Biochemist: What is the target, and where is the site?

Structural biologist: It is an MBG domain-containing protein from Pseudomonas aeruginosa, possibly just one domain of it. The site covers several strands and their neighboring loops.

Biochemist: The target sequence is LMGKLAITPATLTVEAQDQSKVYGNADPALTHVVHGLKNGDSAADVLNDGSLARVAGEDVGQYRIHQGSIGLNNLQGSNYVLQFVAGLLGSIVG

The starting design, a 63-residue minibinder, is DNPNDENMSPDEVDRRMDRIVPKGYGLALKQAKGDPKAMKKATKAFYKMMREAKARRAARAAQ

The predicted pose of the binder on its target:
């Protein structure tokens, strides 16, 4: 460590939002909310162009929505530690 | 990943499903466009899912 001041990264939380669909239909758009941006950074300043994904399956049931290809970028991303909160997609009998 | 992974507790899944199932039911009714057979099927499925959720909660509470 150099100097007398230690700077630690901020925590950025990406939270996948829960979704519903009727069995047999196409998936709705998978969406997320970002918490913890600092210093006027936007999500685009910190995150790459990645996308959420979900556990595979087409039957009635529930499927975890996971981080997919979302990650920190090489711009402001080095100032953050990324935490991810999973979501749930429900496929319901129509 | 496996949908049965331990990433969420059963109680957390149930809490989320409490919001997900009624929304899905609403979508199914909208998709039925007034067809009595489709509406009856969707309503029967909805009540079955609600009964099963209640039973799961009761079983866990008895542990």
């Amino acid at each position: 460590l150099m100097g007398k001041l230690a700077i630690t990264p901020a925590t950025l939380t990406v939270e996948a939002q829960d979704q519903s669909k009727v069995y047999g239909n196409a998936d709705p758009a998978l969406t997320h909310v970002v918490h913890g941006l600092k210093n006027g950074d936007s999500a685009a300043d910190v995150l790459n162009d990645g996308s959420l994904a979900r556990v595979a399956g087409e039957d009635v049931g529930q499927y975890r929505i996971h981080q997919g290809s979302i990650g920190l970028n090489n711009l402001q991303g080095s100032n953050y530690v990324l935490q991810f909160v999973a979501g749930l997609l429900g496929s319901i009998v129509g | 990943d496996n949908p049965n992974d331990e990433n969420m507790s059963p109680d957390e899944v149930d809490r989320r499903m409490d919001r997900i199932v009624p929304k899905g039911y609403g979508l199914a009714l909208k998709q039925a466009k007034g067809d009595p057979k489709a509406m009856k099927k969707a309503t029967k499925a909805f009540y079955k899912m609600m009964r099963e959720a209640k039973a799961r909660r009761a079983a866990r509470a008895a542990q």

Structural biologist: Every structure and change in binding we discuss is computed, with nothing measured.

Biochemist: In the first step, would binder Ala45 to Val be expected to raise or lower binding?

Structural biologist: Lower it, most likely. Either side chain rests on target Val93 from the second helix, but with valine, binder Ala28 loses target Gly94. The branched side chain may nudge the surfaces apart. The starting sequence remains the working design.

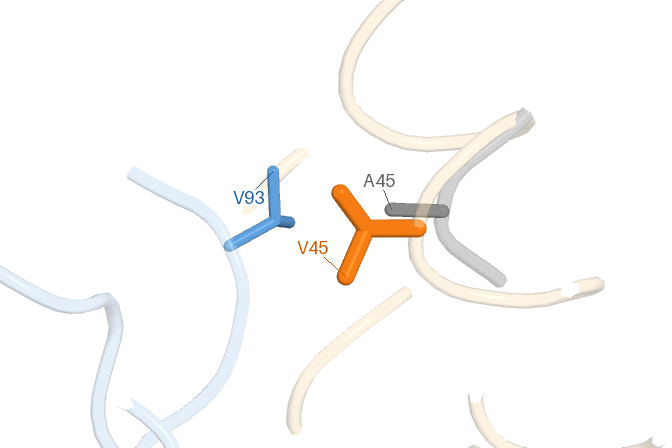
Ala45 to Val beside target Val93, with the old side chain gray, the new one orange and target residues blue. These views use one predicted model apiece and draw its polar contacts as dashes; the description keeps to bonds found in a majority of the models.

Biochemist: Predict how Asp5 to Thr with Glu6 to Ile shifts affinity.

Structural biologist: Upward; affinity likely rises, and both enter the working design. Neither acidic loop residue had a steady contact. Thr5 grazes target Gln67 and Phe84, while Ile6 lies against target Gln83 and Val85 and forms backbone hydrogen bonds with Phe84 and Ala86. Binder Asn2 and Asn4 gain hydrogen bonds too, though binder Arg16 leaves target Leu88. Threonine and isoleucine both favor extended backbones, which may help the loop pair with the target's strand.

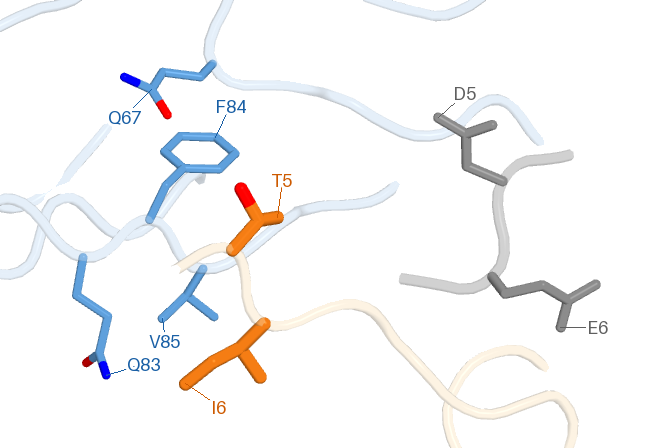
Asp5 to Thr and Glu6 to Ile near target Gln67, Gln83, Phe84 and Val85, with the old binder laid onto the new pose.

Biochemist: Does Met17 to Val with Gln31 to Ser weaken binding?

Structural biologist: Yes, greatly, in the prediction. From the first helix, Met17 reaches target Gln62, Leu88 and Gly90; valine keeps only Gln62. Ser31 loses glutamine's hydrogen bond to target Asn25. Both replacements look too short, but their costs cannot be separated.

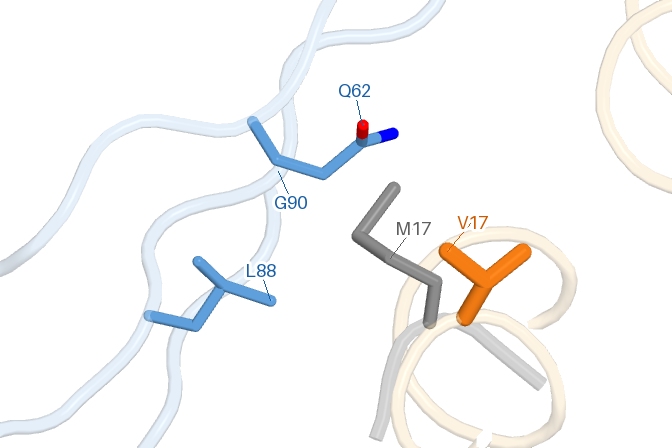
Met17 to Val among target Gln62, Leu88 and Gly90.

Biochemist: Verdict on Ile20 to Val with Lys23 to Ile?

Structural biologist: Predicted to be about neutral, so neither is kept. In the first helix, Val20 gives up target Asp18 and Leu88 but retains Gly90 and Ser20, including the backbone hydrogen bond to that serine. Ile23 leans on target Ser20 as lysine did. The preserved bond may matter more than the lost packing.

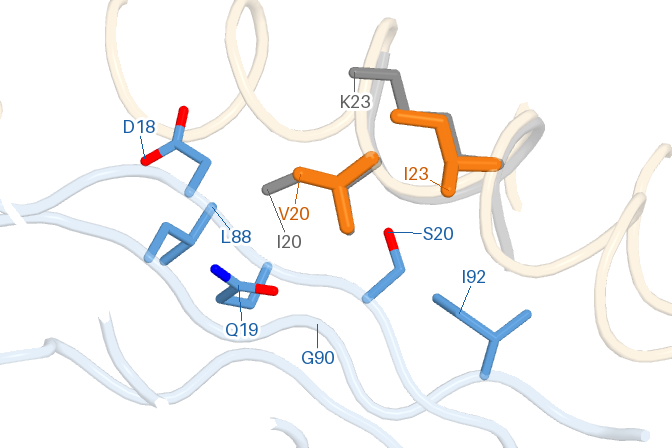
Ile20 to Val and Lys23 to Ile near target Asp18, Ser20, Leu88 and Gly90.

Biochemist: Should Ala42 to Gly raise or lower binding?

Structural biologist: Lower it sharply, most likely; the variant cannot be placed reliably on the target. Ala42 has no steady target contact, so lost contacts don't explain this. Glycine's flexibility may destabilize the second helix.

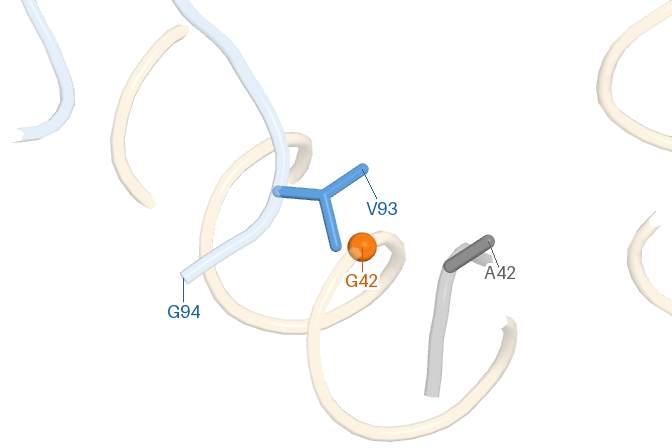
Ala42 to Gly near target Val93 and Gly94, with the variant laid onto the earlier pose.

Biochemist: Which way does Val13 to Ser move affinity?

Structural biologist: Downward; affinity likely drops. Valine, in the first helix, packs against target Gln62, whereas serine hydrogen-bonds to it. An exposed hydrogen bond competes with water and may not repay the lost nonpolar contact.

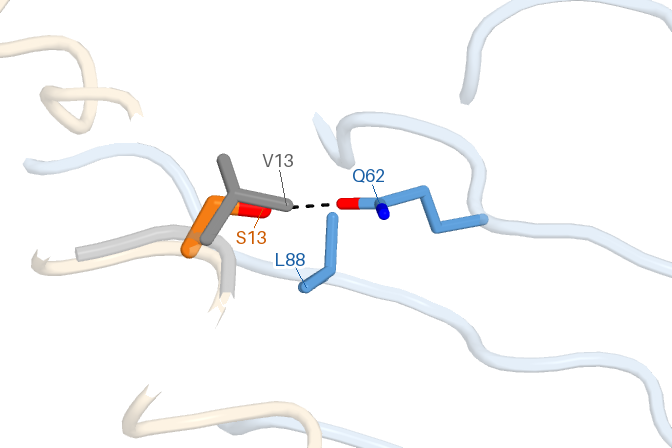
Val13 to Ser beside target Gln62 and Leu88.

Biochemist: Does Ile6 to Val weaken binding?

Structural biologist: No, predicted binding looks about the same, and Ile6 stays. Valine keeps the packing against target Gln83 and Val85 and the backbone bonds to Phe84 and Ala86. Either branched, nonpolar side chain seems to suit this stretch.

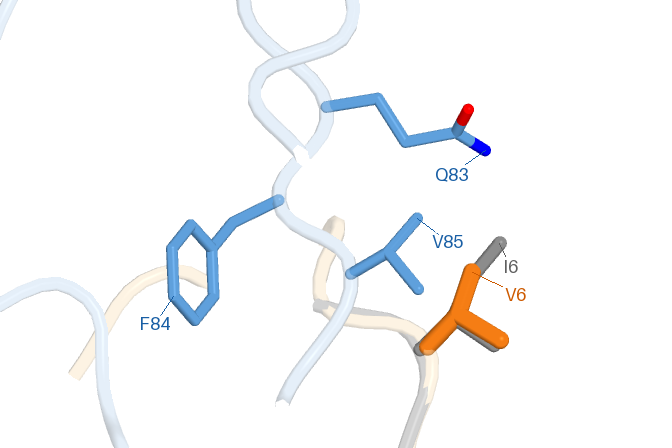
Ile6 to Val against target Gln83, Phe84 and Val85.

Biochemist: Your verdict on Ala53 to Leu?

Structural biologist: Beneficial, by prediction, and it joins the working design. Neither residue has a steady target contact from this spot in the second helix, so the interface offers no explanation. Leucine might improve packing within the binder.

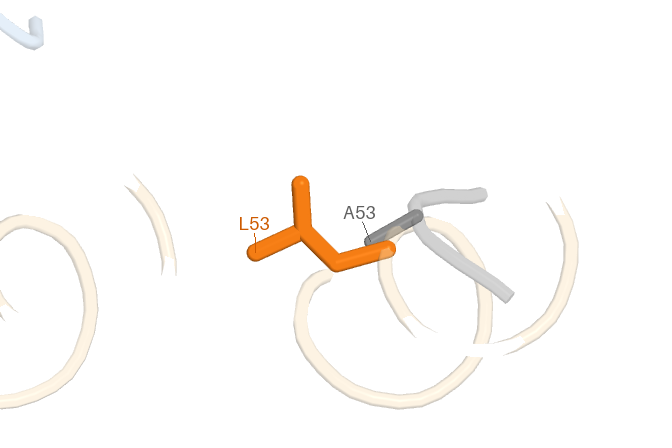
Ala53 to Leu, with no target residue close enough to draw.

Biochemist: Would returning Thr5 to Asp be expected to raise or lower binding?

Structural biologist: Lower it, most likely by a lot. The light touch at this position moves from target Gln67 and Phe84 to Arg64 and His66. Binder Asn2 loses its bond to the backbone of target Leu82, and binder Asn4 loses both target Gln83 and its backbone pairing with Phe84. New contacts from binder Arg16 to target Leu88 and binder Arg19 to target Asp18 don't compensate. Ile6 is still present, so threonine matters in its own right, probably by keeping the loop aligned.

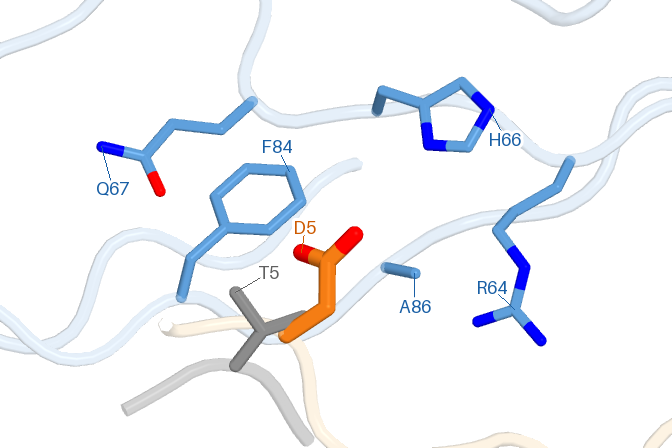
Thr5 to Asp near target Arg64, His66, Gln67 and Phe84.

Biochemist: Predict the shift in affinity for Ala28 to Gln with Gln31 to Trp.

Structural biologist: Steeply downward, most likely, with no dependable pose left. In the working design, Ala28 sits against target Gly94 and Gln31 hydrogen-bonds to target Asn25. Larger side chains may crowd this end of the first helix, though either mutation could be responsible.

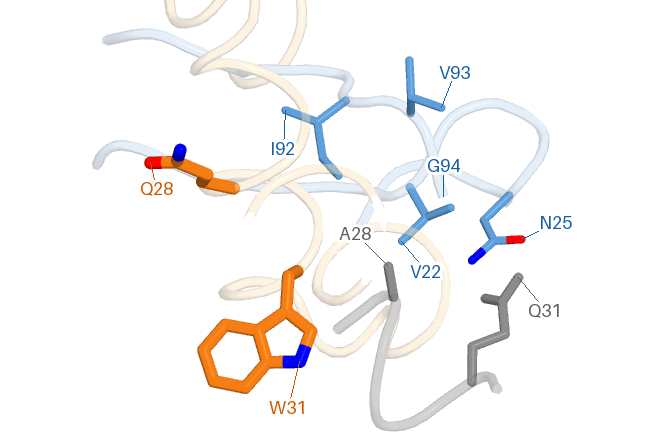
Ala28 to Gln and Gln31 to Trp near target Asn25 and Gly94, with the variant laid onto the earlier pose.

Biochemist: Does Leu27 to Glu weaken binding?

Structural biologist: Yes, the predicted loss is large. Leucine, in the first helix, rests on target Ser20; glutamate lies against target Val22 instead. Binder Met17 picks up target Gly90, but binder Ile20 loses its backbone bond to target Ser20. A charge beside a nonpolar valine may unsettle this stretch.

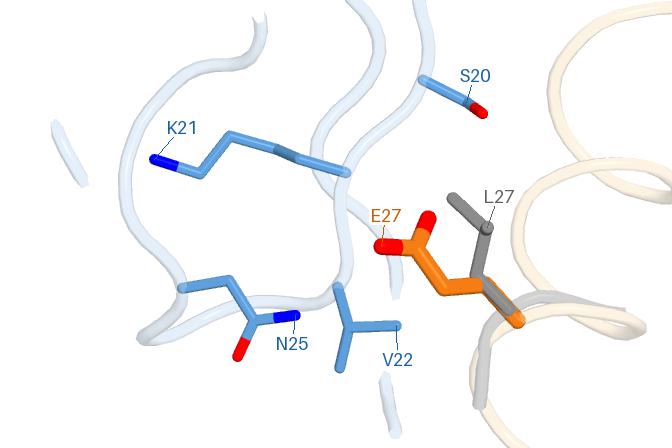
Leu27 to Glu near target Ser20 and Val22.

Biochemist: Verdict on Val13 to Tyr with Leu27 to Ile?

Structural biologist: Strongly detrimental, as modelled. Tyr13 keeps the packing on target Gln62, adds a hydrogen bond to it and reaches target Leu88. Ile27 keeps target Ser20 and adds Val22. Yet binder Asn2 and Asn4 lose the same contacts as with Thr5 to Asp. One or both mutations may shift the binder at the loop's expense.

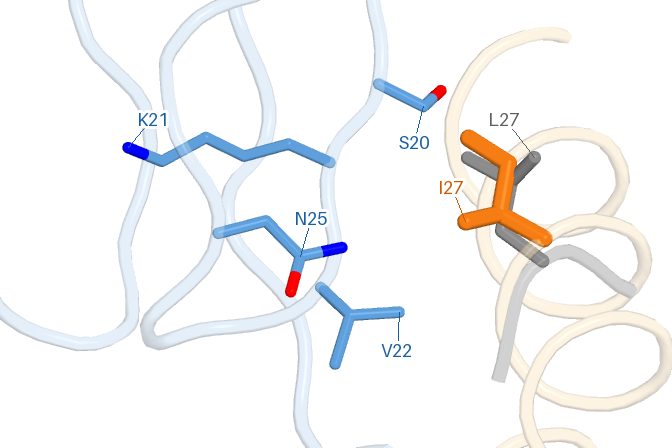
Leu27 to Ile beside target Ser20 and Val22.

Biochemist: Should Met8 to Phe with Ala28 to Phe raise or lower binding?

Structural biologist: Lower it considerably, most likely. In the loop, Phe8 keeps methionine's contacts with target Ala86, Gly87 and Leu88 and adds Arg64, while Phe28 still meets target Gly94. The first helix gains some packing, but binder Arg16 loses its bond to the backbone of target Ala86, and binder Ala45 and Met49 leave target Val93 and Ile92. The added bulk may pry the second helix away.

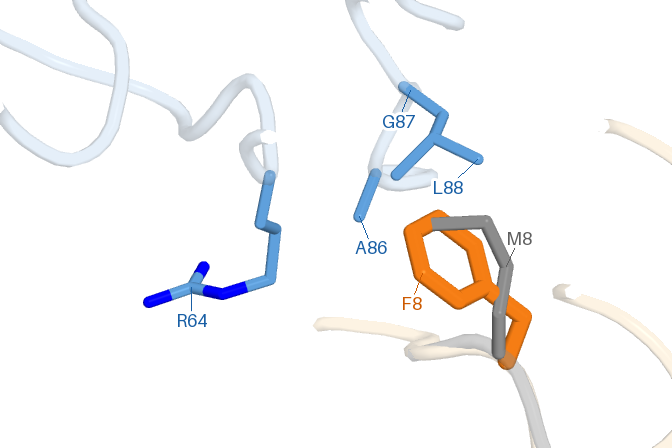
Met8 to Phe beside target Arg64, Ala86, Gly87 and Leu88.

Biochemist: Which way does Asn4 to Gln with Val21 to Tyr move affinity?

Structural biologist: Downward; affinity likely drops a long way. Gln4 keeps the backbone bond to target Phe84 and adds one to Leu82, but no longer packs against Gln83, and binder Asn2 loses its own bond to target Leu82. In the first helix, Tyr21 presses on target Ile92, which valine only brushes. Contacts are gained as well as lost, so they don't settle which mutation hurts.

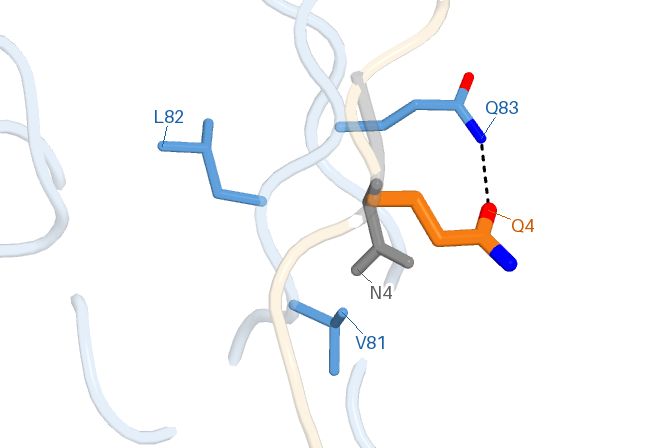
Asn4 to Gln beside target Val81, Leu82 and Gln83.

Biochemist: Does Tyr25 to Glu with Ala45 to Lys weaken binding?

Structural biologist: Yes, severely by prediction, and the binder's placement becomes uncertain. Tyr25, in the first helix, skims target Ile92, and Ala45 sits on target Val93. Charges probably suit this nonpolar patch poorly, though losing tyrosine could also disturb the binder's fold.

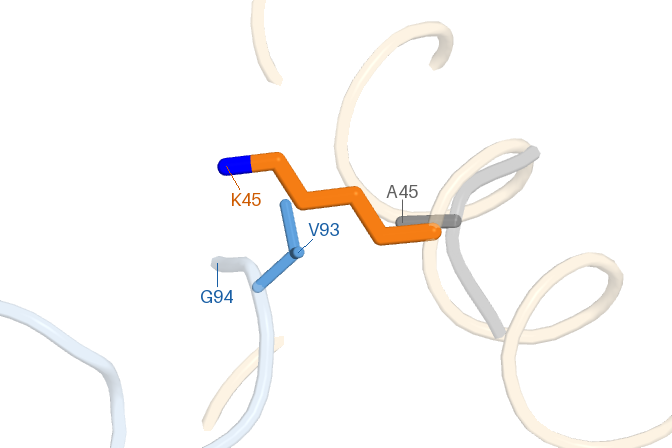
Ala45 to Lys near target Val93 and Gly94, with the variant laid onto the earlier pose.

Biochemist: Verdict on Lys41 to Glu with Arg56 to Met?

Structural biologist: Detrimental, in the prediction. Both lie in the second helix. Glu41, like lysine, hardly reaches target Gly94, while Met56 loses arginine's hydrogen bond to target Gln62. Binder Met49 gains target Val93, to no net benefit. The lost bond is a plausible cause, but the charge reversal may contribute.

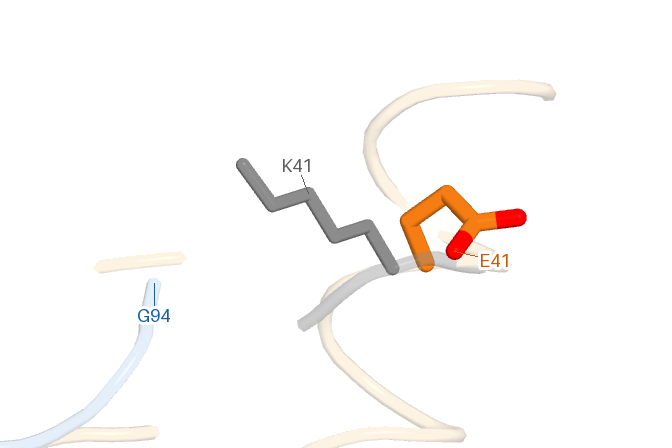
Lys41 to Glu near target Gly94.

Biochemist: Which design comes out best overall?

Structural biologist: The one carrying Asp5 to Thr, Glu6 to Ile and Ala53 to Leu. It is predicted to bind far better than the start, with a confidently modelled interface. Its sequence is DNPNTINMSPDEVDRRMDRIVPKGYGLALKQAKGDPKAMKKATKAFYKMMRELKARRAARAAQ

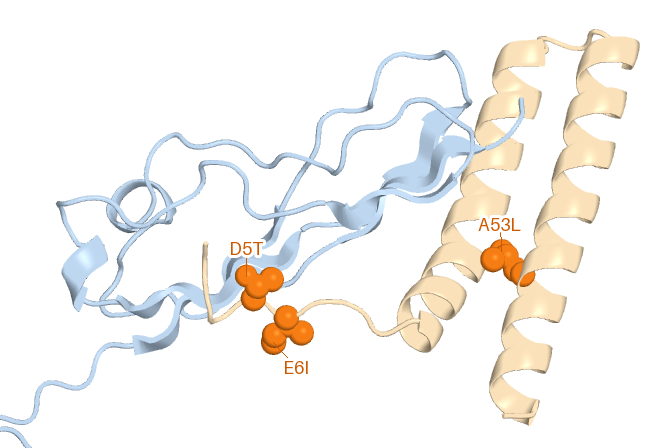
The final complex, with the target pale blue, the binder pale orange and side chains that differ from the start as orange spheres.

Biochemist: So what does this target want from a binder?

Structural biologist: The predictions favor a loop paired along target Leu82 to Ala86, with binder Asn2 and Asn4 supplying hydrogen bonds, threonine at 5, and isoleucine or valine at 6. Binder Met8, Val13, Met17 and Ile20 provide nonpolar cover around target Gln62 and Leu88, and Leu27 rests on target Ser20. Polar links run from binder Arg16 to target Asp18, binder Gln31 to target Asn25, and binder Arg56 to target Gln62.

Near target Ile92 to Gly94, they favor binder Met49 with small side chains at 45 and, less certainly, 28. Away from direct contact, they prefer alanine to glycine at 42 and leucine to alanine at 53. They disfavor acidic residues at 5 and 27, serine at 13, and bulky replacements that add local contacts while loosening the loop or the second helix.